# Reading a nanobody's interface with UPF0250 protein D6694_13415

The target, UPF0250 protein D6694_13415 from Gammaproteobacteria: MTSEELLQFPCDFPLRIMGVACPELLDDVMSTIQKHAPGDYQPQVHASAKGNYHAIRVTIRATSREQLDALYHELVSLKHVKVVL

The starting binder, a nanobody (VHH): QVQLVESGGGLVQVGGSLRLSCVVSGSVSNVPSMGWYRQAPGKRREMVADIYLFGTIKYAGSVKGRFTISRDNAKKTSYLQMNNVKPEDTGVYYCRLLTREEYWGQGTQVTVSS

Predicted structure:
Amino acid sequence: MTSEELLQFPCDFPLRIMGVACPELLDDVMSTIQKHAPGDYQPQVHASAKGNYHAIRVTIRATSREQLDALYHELVSLKHVKVVL
Amino acid sequence: QVQLVESGGGLVQVGGSLRLSCVVSGSVSNVPSMGWYRQAPGKRREMVADIYLFGTIKYAGSVKGRFTISRDNAKKTSYLQMNNVKPEDTGVYYCRLLTREEYWGQGTQVTVSS
């Protein structure tokens, strides 16, 4: 795997999450991130041009491939999340 | 539309090898989990192997050491290398893609003959 072969842990890993614009989105995303990567975060939230979607940007401290895979798996399963980059 | 196309199934002798492939087509941005499941007649569908985006792999105990899963993220493809096959490996093998939604292929028959 090309991108995963370049990862050296621990590292700062930027996450971008897009989802339905609703009050629960940020809370669900950050709760999931805290479960896998506890820390103090200041996520950046941006609305789409029509306001139907929010983009969340947050950088986490990634410590292993297993942590990242577990986090990604849970994020994509969240009710309001559409894309995790 | 997301479509999964399995290939590589067929007849194989006990102790032989077979390689299954699953190609994902359609509009999907990322795929956290790709996997292979199988179903023998009269039994429930069971997990065989899962591979995750960053390379975490899980196997069913019954295939560990004999089967190898891999993925090529650029080609949106997963592979299942089946070695030292046994009669109990007979069944329909399904490719599984887990994103926000769960997608399944139509399945490919693997038959292990003595």

The site centres on a target helix carrying R65, L68, D69, Y72 and H73, with L7, F13 and the K79 loop nearby. The binder initially meets it through CDR2 residues 52 to 56 and R100 in CDR3. Numbering runs sequentially along each chain, without an antibody scheme.

All structures and binding outcomes here are computed predictions, with no measurements behind them. Each candidate makes replacements in the incumbent, the best binder so far, and is judged against it.

## 1. Positions 33 and 100

With S to I at position 33 and R to L at position 100, which is predicted to bind more tightly, candidate or incumbent? The incumbent.

Binder S33 has no steady contact, while R100 rests against target K79 and hydrogen-bonds to its backbone. Leucine's side chain cannot make that bond, but the candidate has no reliable pose, and neither replacement can be singled out.

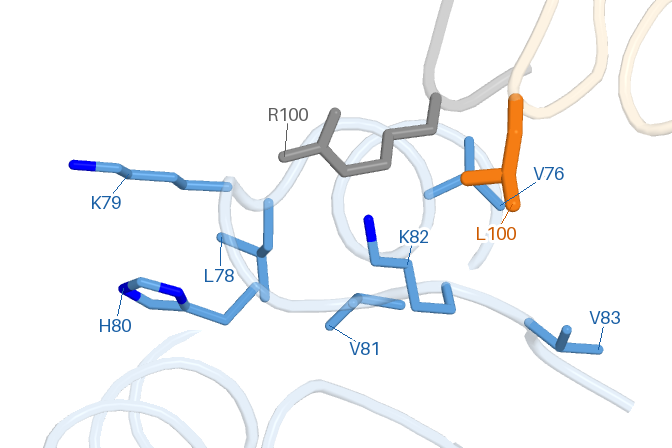
R to L at position 100 near target V76, K79 and V81, with the old side chain gray, the new one orange and target residues blue. Each close-up shows one of several predicted models, with close polar atoms joined by dashes; the text goes by what most predictions agree on, which may be fewer bonds.

## 2. Position 54

After F to Y at position 54, is the binder expected to hold on as well as before? No, far less well.

Binder F54 nestles among target L7, F13, L68, D69 and Y72, and its backbone hydrogen-bonds to R65 and D69. With tyrosine, no convincing pose emerges. This largely nonpolar pocket may accommodate a hydroxyl poorly.

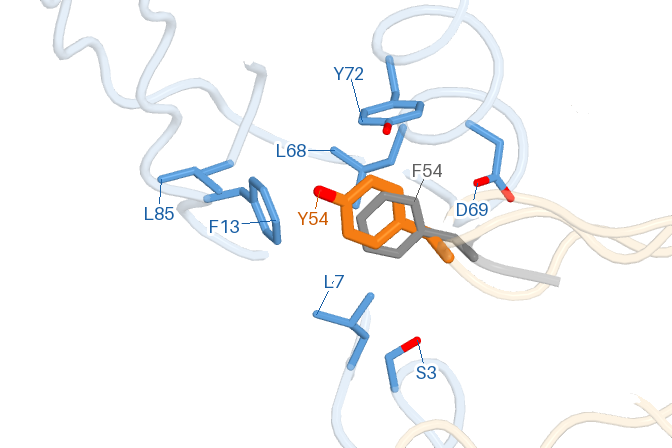
F to Y at position 54, with target L7, F13, L68 and Y72.

## 3. Position 33

Does S to D at position 33 make a better predicted binder? No, the two are on par.

Where serine makes no lasting contact, binder D33 hydrogen-bonds to target H73 but also sits near the negative D69. Attraction and repulsion may cancel. Binder F54 also reaches target E4, but the replacement is not kept.

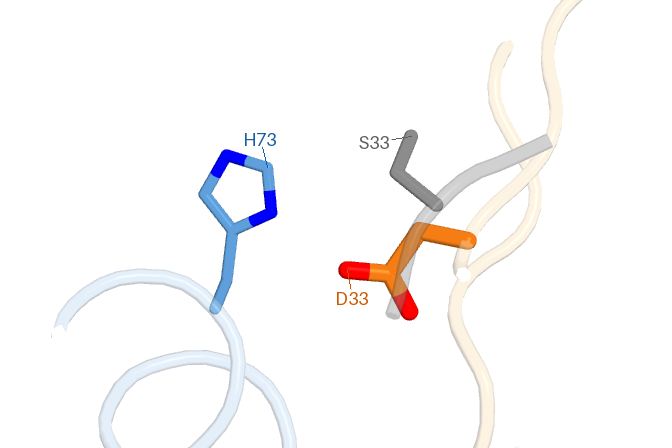
S to D at position 33, beside target H73.

## 4. Position 53

How does L to R at position 53 alter predicted recognition of the target? Recognition improves.

Like leucine, binder R53 lies against target Y72 and bonds to D69 through its backbone. Its long, positive side chain adds a salt bridge to target E4, a plausible source of the gain. Binder F54 also picks up contact with E4, and R100 with target S77. This candidate becomes the incumbent.

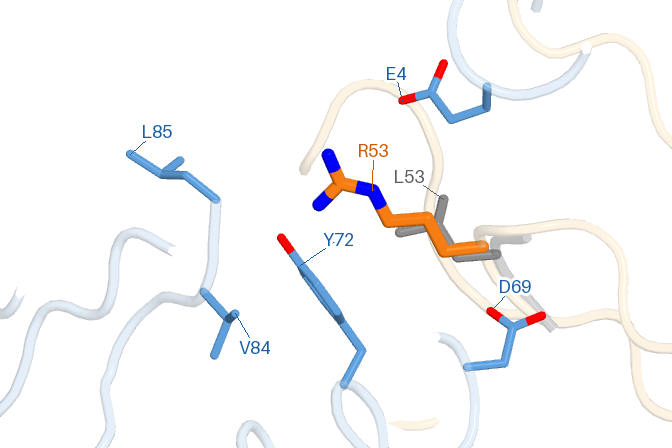
L to R at position 53, with target E4, D69 and Y72.

## 5. Position 54

With R53 in place, does F to Y at position 54 leave predicted binding intact? No, it impairs binding.

This time tyrosine occupies the pocket, keeping phenylalanine's contacts except target E4. Binder R53 loses its E4 salt bridge, and R100 its bond to target K79. New bonds from binder T56, R71 and R100 to target R65, E4 and V76, respectively, apparently fail to compensate. F54 stays.

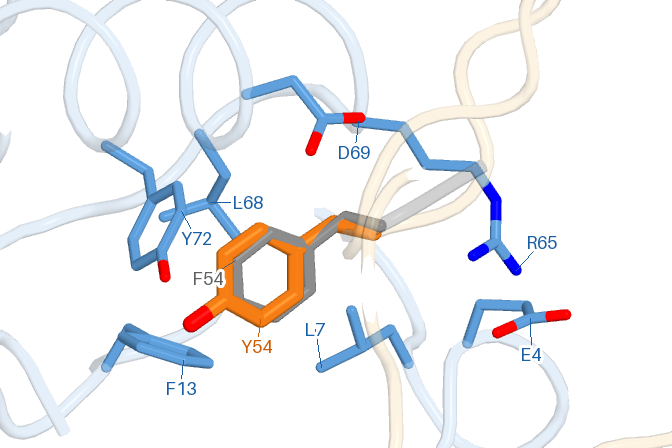
F to Y at position 54, among target E4, L7, F13 and Y72.

## 6. Position 54

Compare F to W at position 54 with the incumbent: which is predicted to bind more tightly? The incumbent, by a wide margin.

The candidate finds no dependable pose. Tryptophan's double ring is probably too bulky for the space that binder F54 fills between target L7, F13, L68 and Y72.

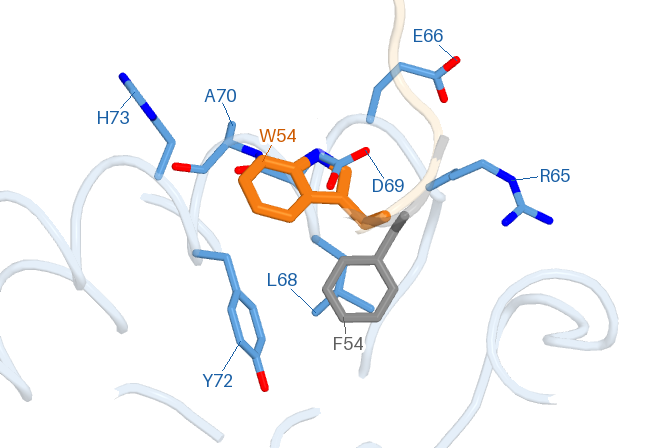
F to W at position 54, superimposed near target L68, D69 and Y72.

## 7. Position 52

After Y to F at position 52, is the binder expected to hold on as well as before? Yes, about as well.

Either ring rests on target D69 and H73, so the hydroxyl seems dispensable. Binder T56 gains a hydrogen bond to the backbone of target R65 without a clear benefit, and the incumbent keeps Y52.

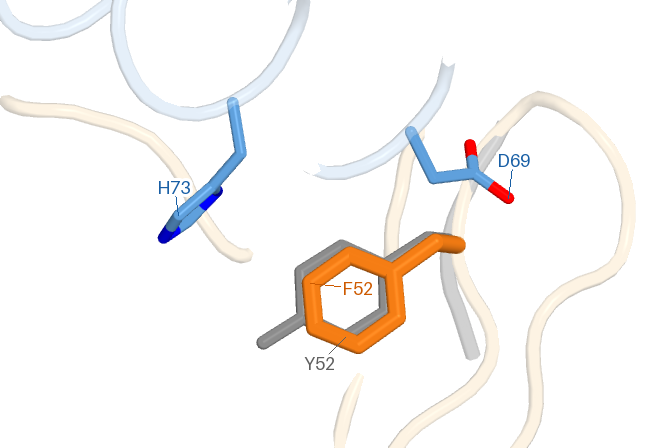
Y to F at position 52, beside target D69 and H73.

## 8. Position 100

Does R to H at position 100 make a better predicted binder? No, they look equivalent.

Binder R100 touches target S77 and K79 and bonds to the K79 backbone, whereas the shorter histidine simply leans on V76. Arginine's bond therefore seems either modest in value or replaceable by packing. The incumbent stands.

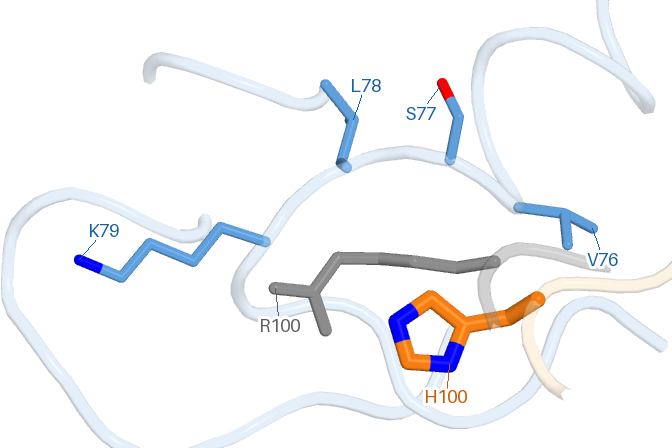
R to H at position 100, near target V76, S77 and K79.

## 9. Positions 57 and 100

How do I to L at position 57 and R to K at position 100 alter predicted recognition? Recognition improves.

Binder residue 57 has no steady target contact in either form. K100 trades arginine's contacts for hydrogen bonds to the backbone of target V76, L78 and V81, while binder Y52 loses touch with target H73.

Lysine's ammonium group suits the carbonyl oxygens exposed where a helix ends, though its contribution is not separated from that of L57. Both replacements carry forward.

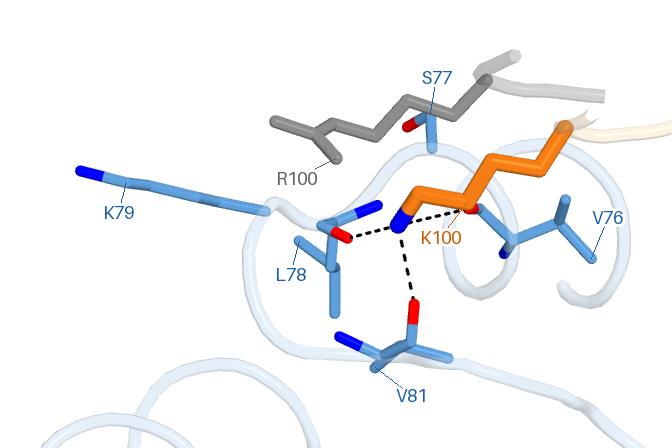
R to K at position 100, with target V76, L78 and V81.

## 10. Position 52

Does Y to S at position 52 leave predicted binding intact? No, it impairs binding severely.

Serine swaps ring packing on target D69 for a hydrogen bond, and binder R53 gains packing on target E4. However, the backbones of binder R53, F54 and G55 all lose their bonds to D69. Since phenylalanine is tolerated here, the ring probably holds CDR2 in position around that aspartate. Y52 stays.

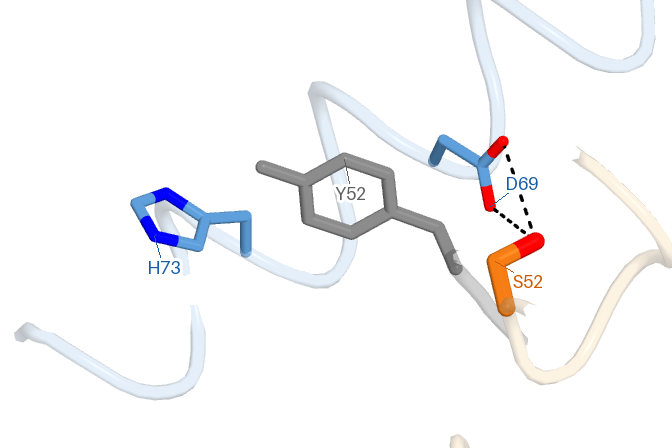
Y to S at position 52, beside target D69 and H73.

## 11. Positions 53 and 54

With R to N at position 53 and F to Y at position 54, which is predicted to bind more tightly, candidate or incumbent? The incumbent, by far.

No trustworthy pose remains. Neutral asparagine cannot reproduce binder R53's salt bridge to target E4, and tyrosine is already unfavorable alone in the F54 pocket. Asparagine's share of the loss is unknown.

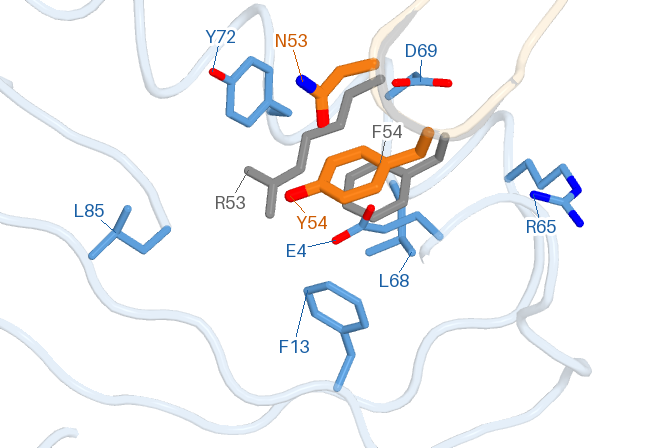
R to N at position 53 and F to Y at position 54, with target E4, F13, D69 and Y72.

## 12. Positions 53 and 56

After R to K at position 53 and T to P at position 56, is the binder expected to hold on as well as before? No, much less well.

The model cannot place this candidate with confidence. Lysine preserves binder R53's charge, but proline lacks the hydroxyl and backbone NH with which T56 can bond to target D69. Proline is thus a reasonable suspect, although neither replacement is tested alone.

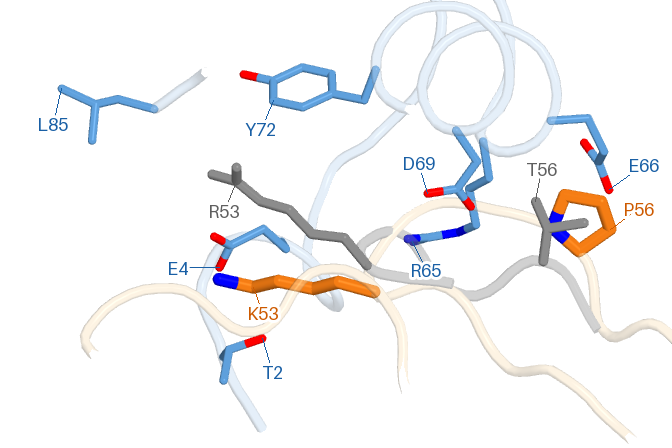
R to K at position 53 and T to P at position 56, superimposed near target E4, R65 and D69.

## 13. Positions 31 and 53

Do V to L at position 31 and R to Y at position 53 make a better predicted binder? No, a much poorer one.

Binder L31 loses valine's packing on target T2 and E4. Y53 retains contact with target D69 and Y72 and adds a backbone bond to S3, but gives up the E4 salt bridge. Binder R71 pairs with E4 instead, and K100 touches target S77. These shifts do not clearly explain so large a drop or assign it to one replacement.

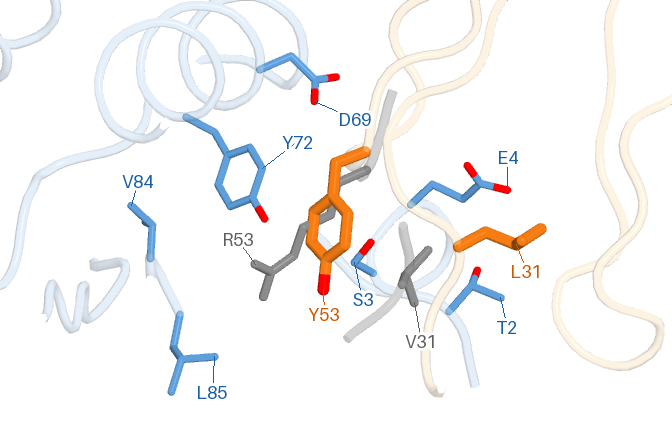
V to L at position 31 and R to Y at position 53, with target T2, S3, E4 and Y72.

## 14. Position 32

How does P to V at position 32 alter predicted recognition? Recognition improves greatly.

Binder P32, in CDR1, makes no steady contact, whereas valine sits against target Y72, H73 and V76. Binder N30 now also meets target V76 and V83 and hydrogen-bonds to the K82 backbone, while V31 leaves target T2.

Removing proline's constraint may let CDR1 settle onto the helix and neighboring strand, with valine covering nonpolar surface. This candidate becomes the incumbent.

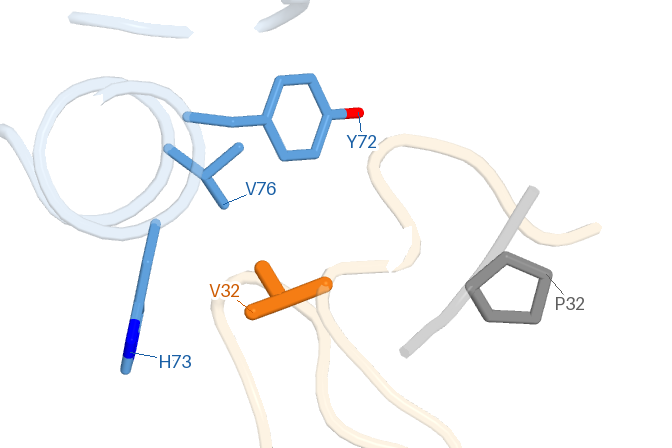
P to V at position 32, with both designs superimposed near target Y72, H73 and V76.

## 15. Position 100

Does K to Y at position 100 leave predicted binding intact? No, it weakens binding.

Tyrosine only grazes target V76 and K82, giving up lysine's bonds to the V76, L78 and V81 backbone. Binder N30 also loses its V76 packing and its bonds to target K82 and V84. Added contacts from binder Y52 to target H73 and from F54 to target R65 seem too little in return. K100 stays.

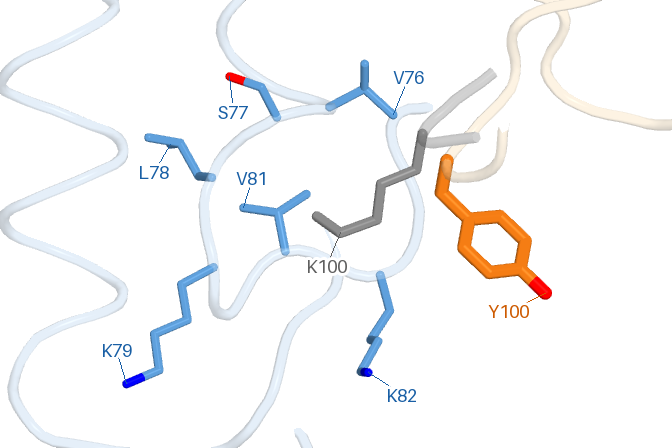
K to Y at position 100, near target V76, L78, V81 and K82.

## 16. Position 53

Compare R to Q at position 53 with the incumbent: which is predicted to bind more tightly? Neither; they look equivalent.

Glutamine keeps the backbone bond to target D69 and the packing on Y72, but loses the E4 salt bridge and a hydrogen bond to Y72. Binder R71 and N30, respectively, take over those partners, although N30 releases target K82 and F54 leaves E4. Such compensation may explain why arginine is dispensable in this setting. The incumbent retains R53.

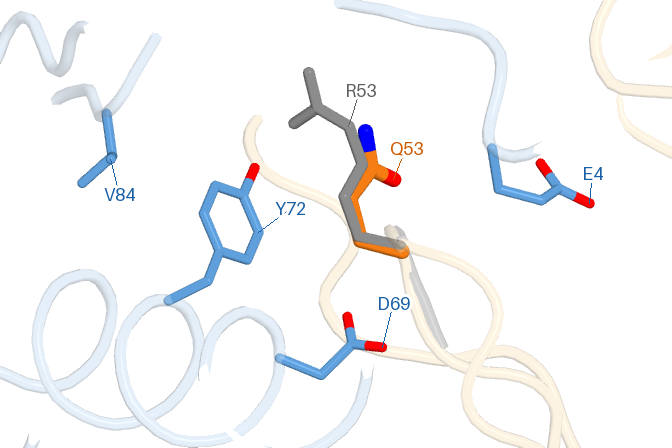
R to Q at position 53, with target E4, D69 and Y72.

## 17. Positions 30 and 54

After N to R at position 30 and F to V at position 54, is the binder expected to hold on as well as before? No, far less well.

The candidate has no credible pose. Valine probably underfills binder F54's pocket, and arginine may be too long for N30's place against target K82, V83 and V84. Either or both could be responsible.

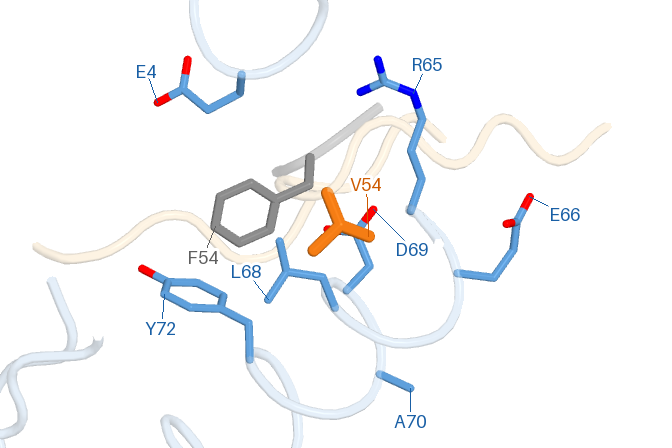
F to V at position 54, superimposed near target L68, D69 and Y72.

## 18. Positions 52 and 54

Do Y to I at position 52 and F to I at position 54 make a better predicted binder? No, a far poorer one.

Binder Y52 rests on target D69 and F54 fills the adjacent pocket, but with isoleucines the pose is uncertain. Branched nonpolar side chains seem unable to stand in for both flat rings, though their separate effects are unresolved.

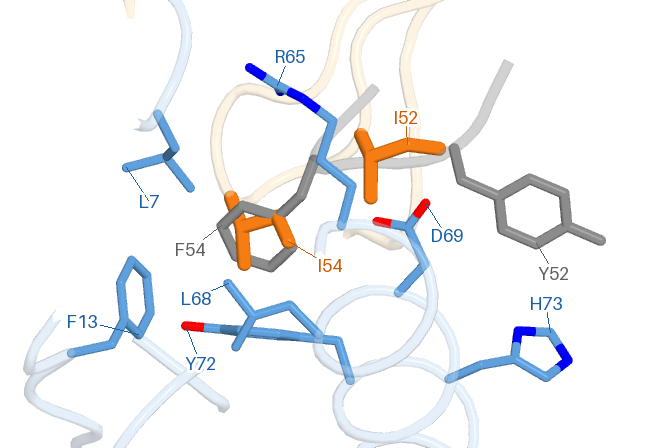
Y to I at position 52 and F to I at position 54, with target F13, D69, Y72 and H73.

## 19. Positions 30 and 55

How do N to L at position 30 and G to R at position 55 alter predicted recognition? Recognition worsens.

Binder L30 keeps the packing on target V76 and V83 but loses the bonds to the K82 and V84 backbone. R55 touches target E4 and forms a salt bridge with E5, yet loses glycine's backbone bond to D69. Binder K100 adds packing on target V76. The lost hydrogen bonds may outweigh the gains, and neither replacement is kept.

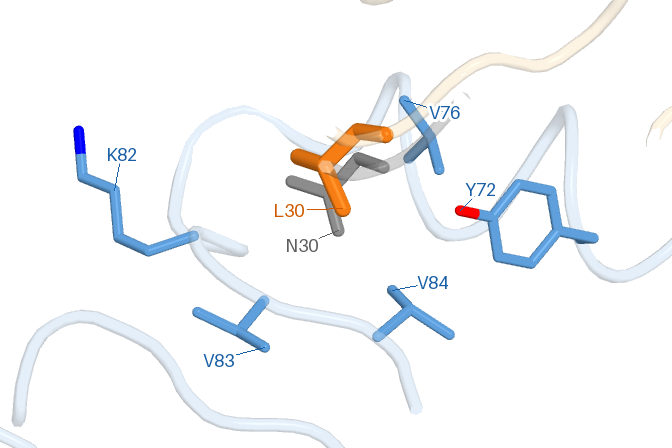
N to L at position 30, near target V76, K82, V83 and V84.

## What this target wants

The best design is candidate 14: QVQLVESGGGLVQVGGSLRLSCVVSGSVSNVVSMGWYRQAPGKRREMVADIYRFGTLKYAGSVKGRFTISRDNAKKTSYLQMNNVKPEDTGVYYCRLLTKEEYWGQGTQVTVSS

It carries P to V at position 32, L to R at position 53, I to L at position 57 and R to K at position 100. Its modelled interface is confident, and it is predicted to bind far better than the start.

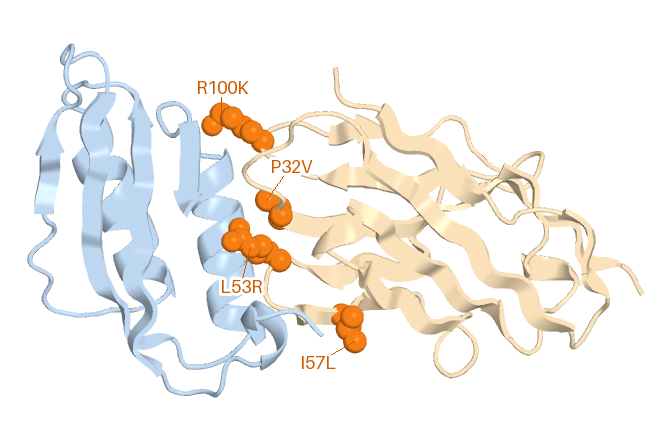
The whole final complex, target pale blue and binder pale orange, with side chains that differ from the start as orange spheres.

The predictions favor a CDR2 backbone wrapped around target D69, with binder G55 and T56 preserved and F54 in the pocket lined by target L7, F13, L68 and Y72. Binder position 52 suits an aromatic ring, Y or F. Position 53 suits a long polar side chain that can lie along target Y72: arginine reaches E4, but glutamine also serves in the final setting.

Beyond CDR2, they favor a compact nonpolar valine at binder position 32, against target Y72, H73 and V76. The best design also uses N30 and K100 to hydrogen-bond to exposed target backbone, with support from binder L98 on target H73 and framework R71 on target E5.

They disfavor tyrosine or tryptophan at binder position 54, serine at 52, tyrosine at 100 and a return to proline at 32. Aliphatic side chains at 54 and proline at 56 are also suspect, though seen only in paired replacements. Above all, the predictions argue against gaining a new contact at the cost of the backbone bonds to target D69.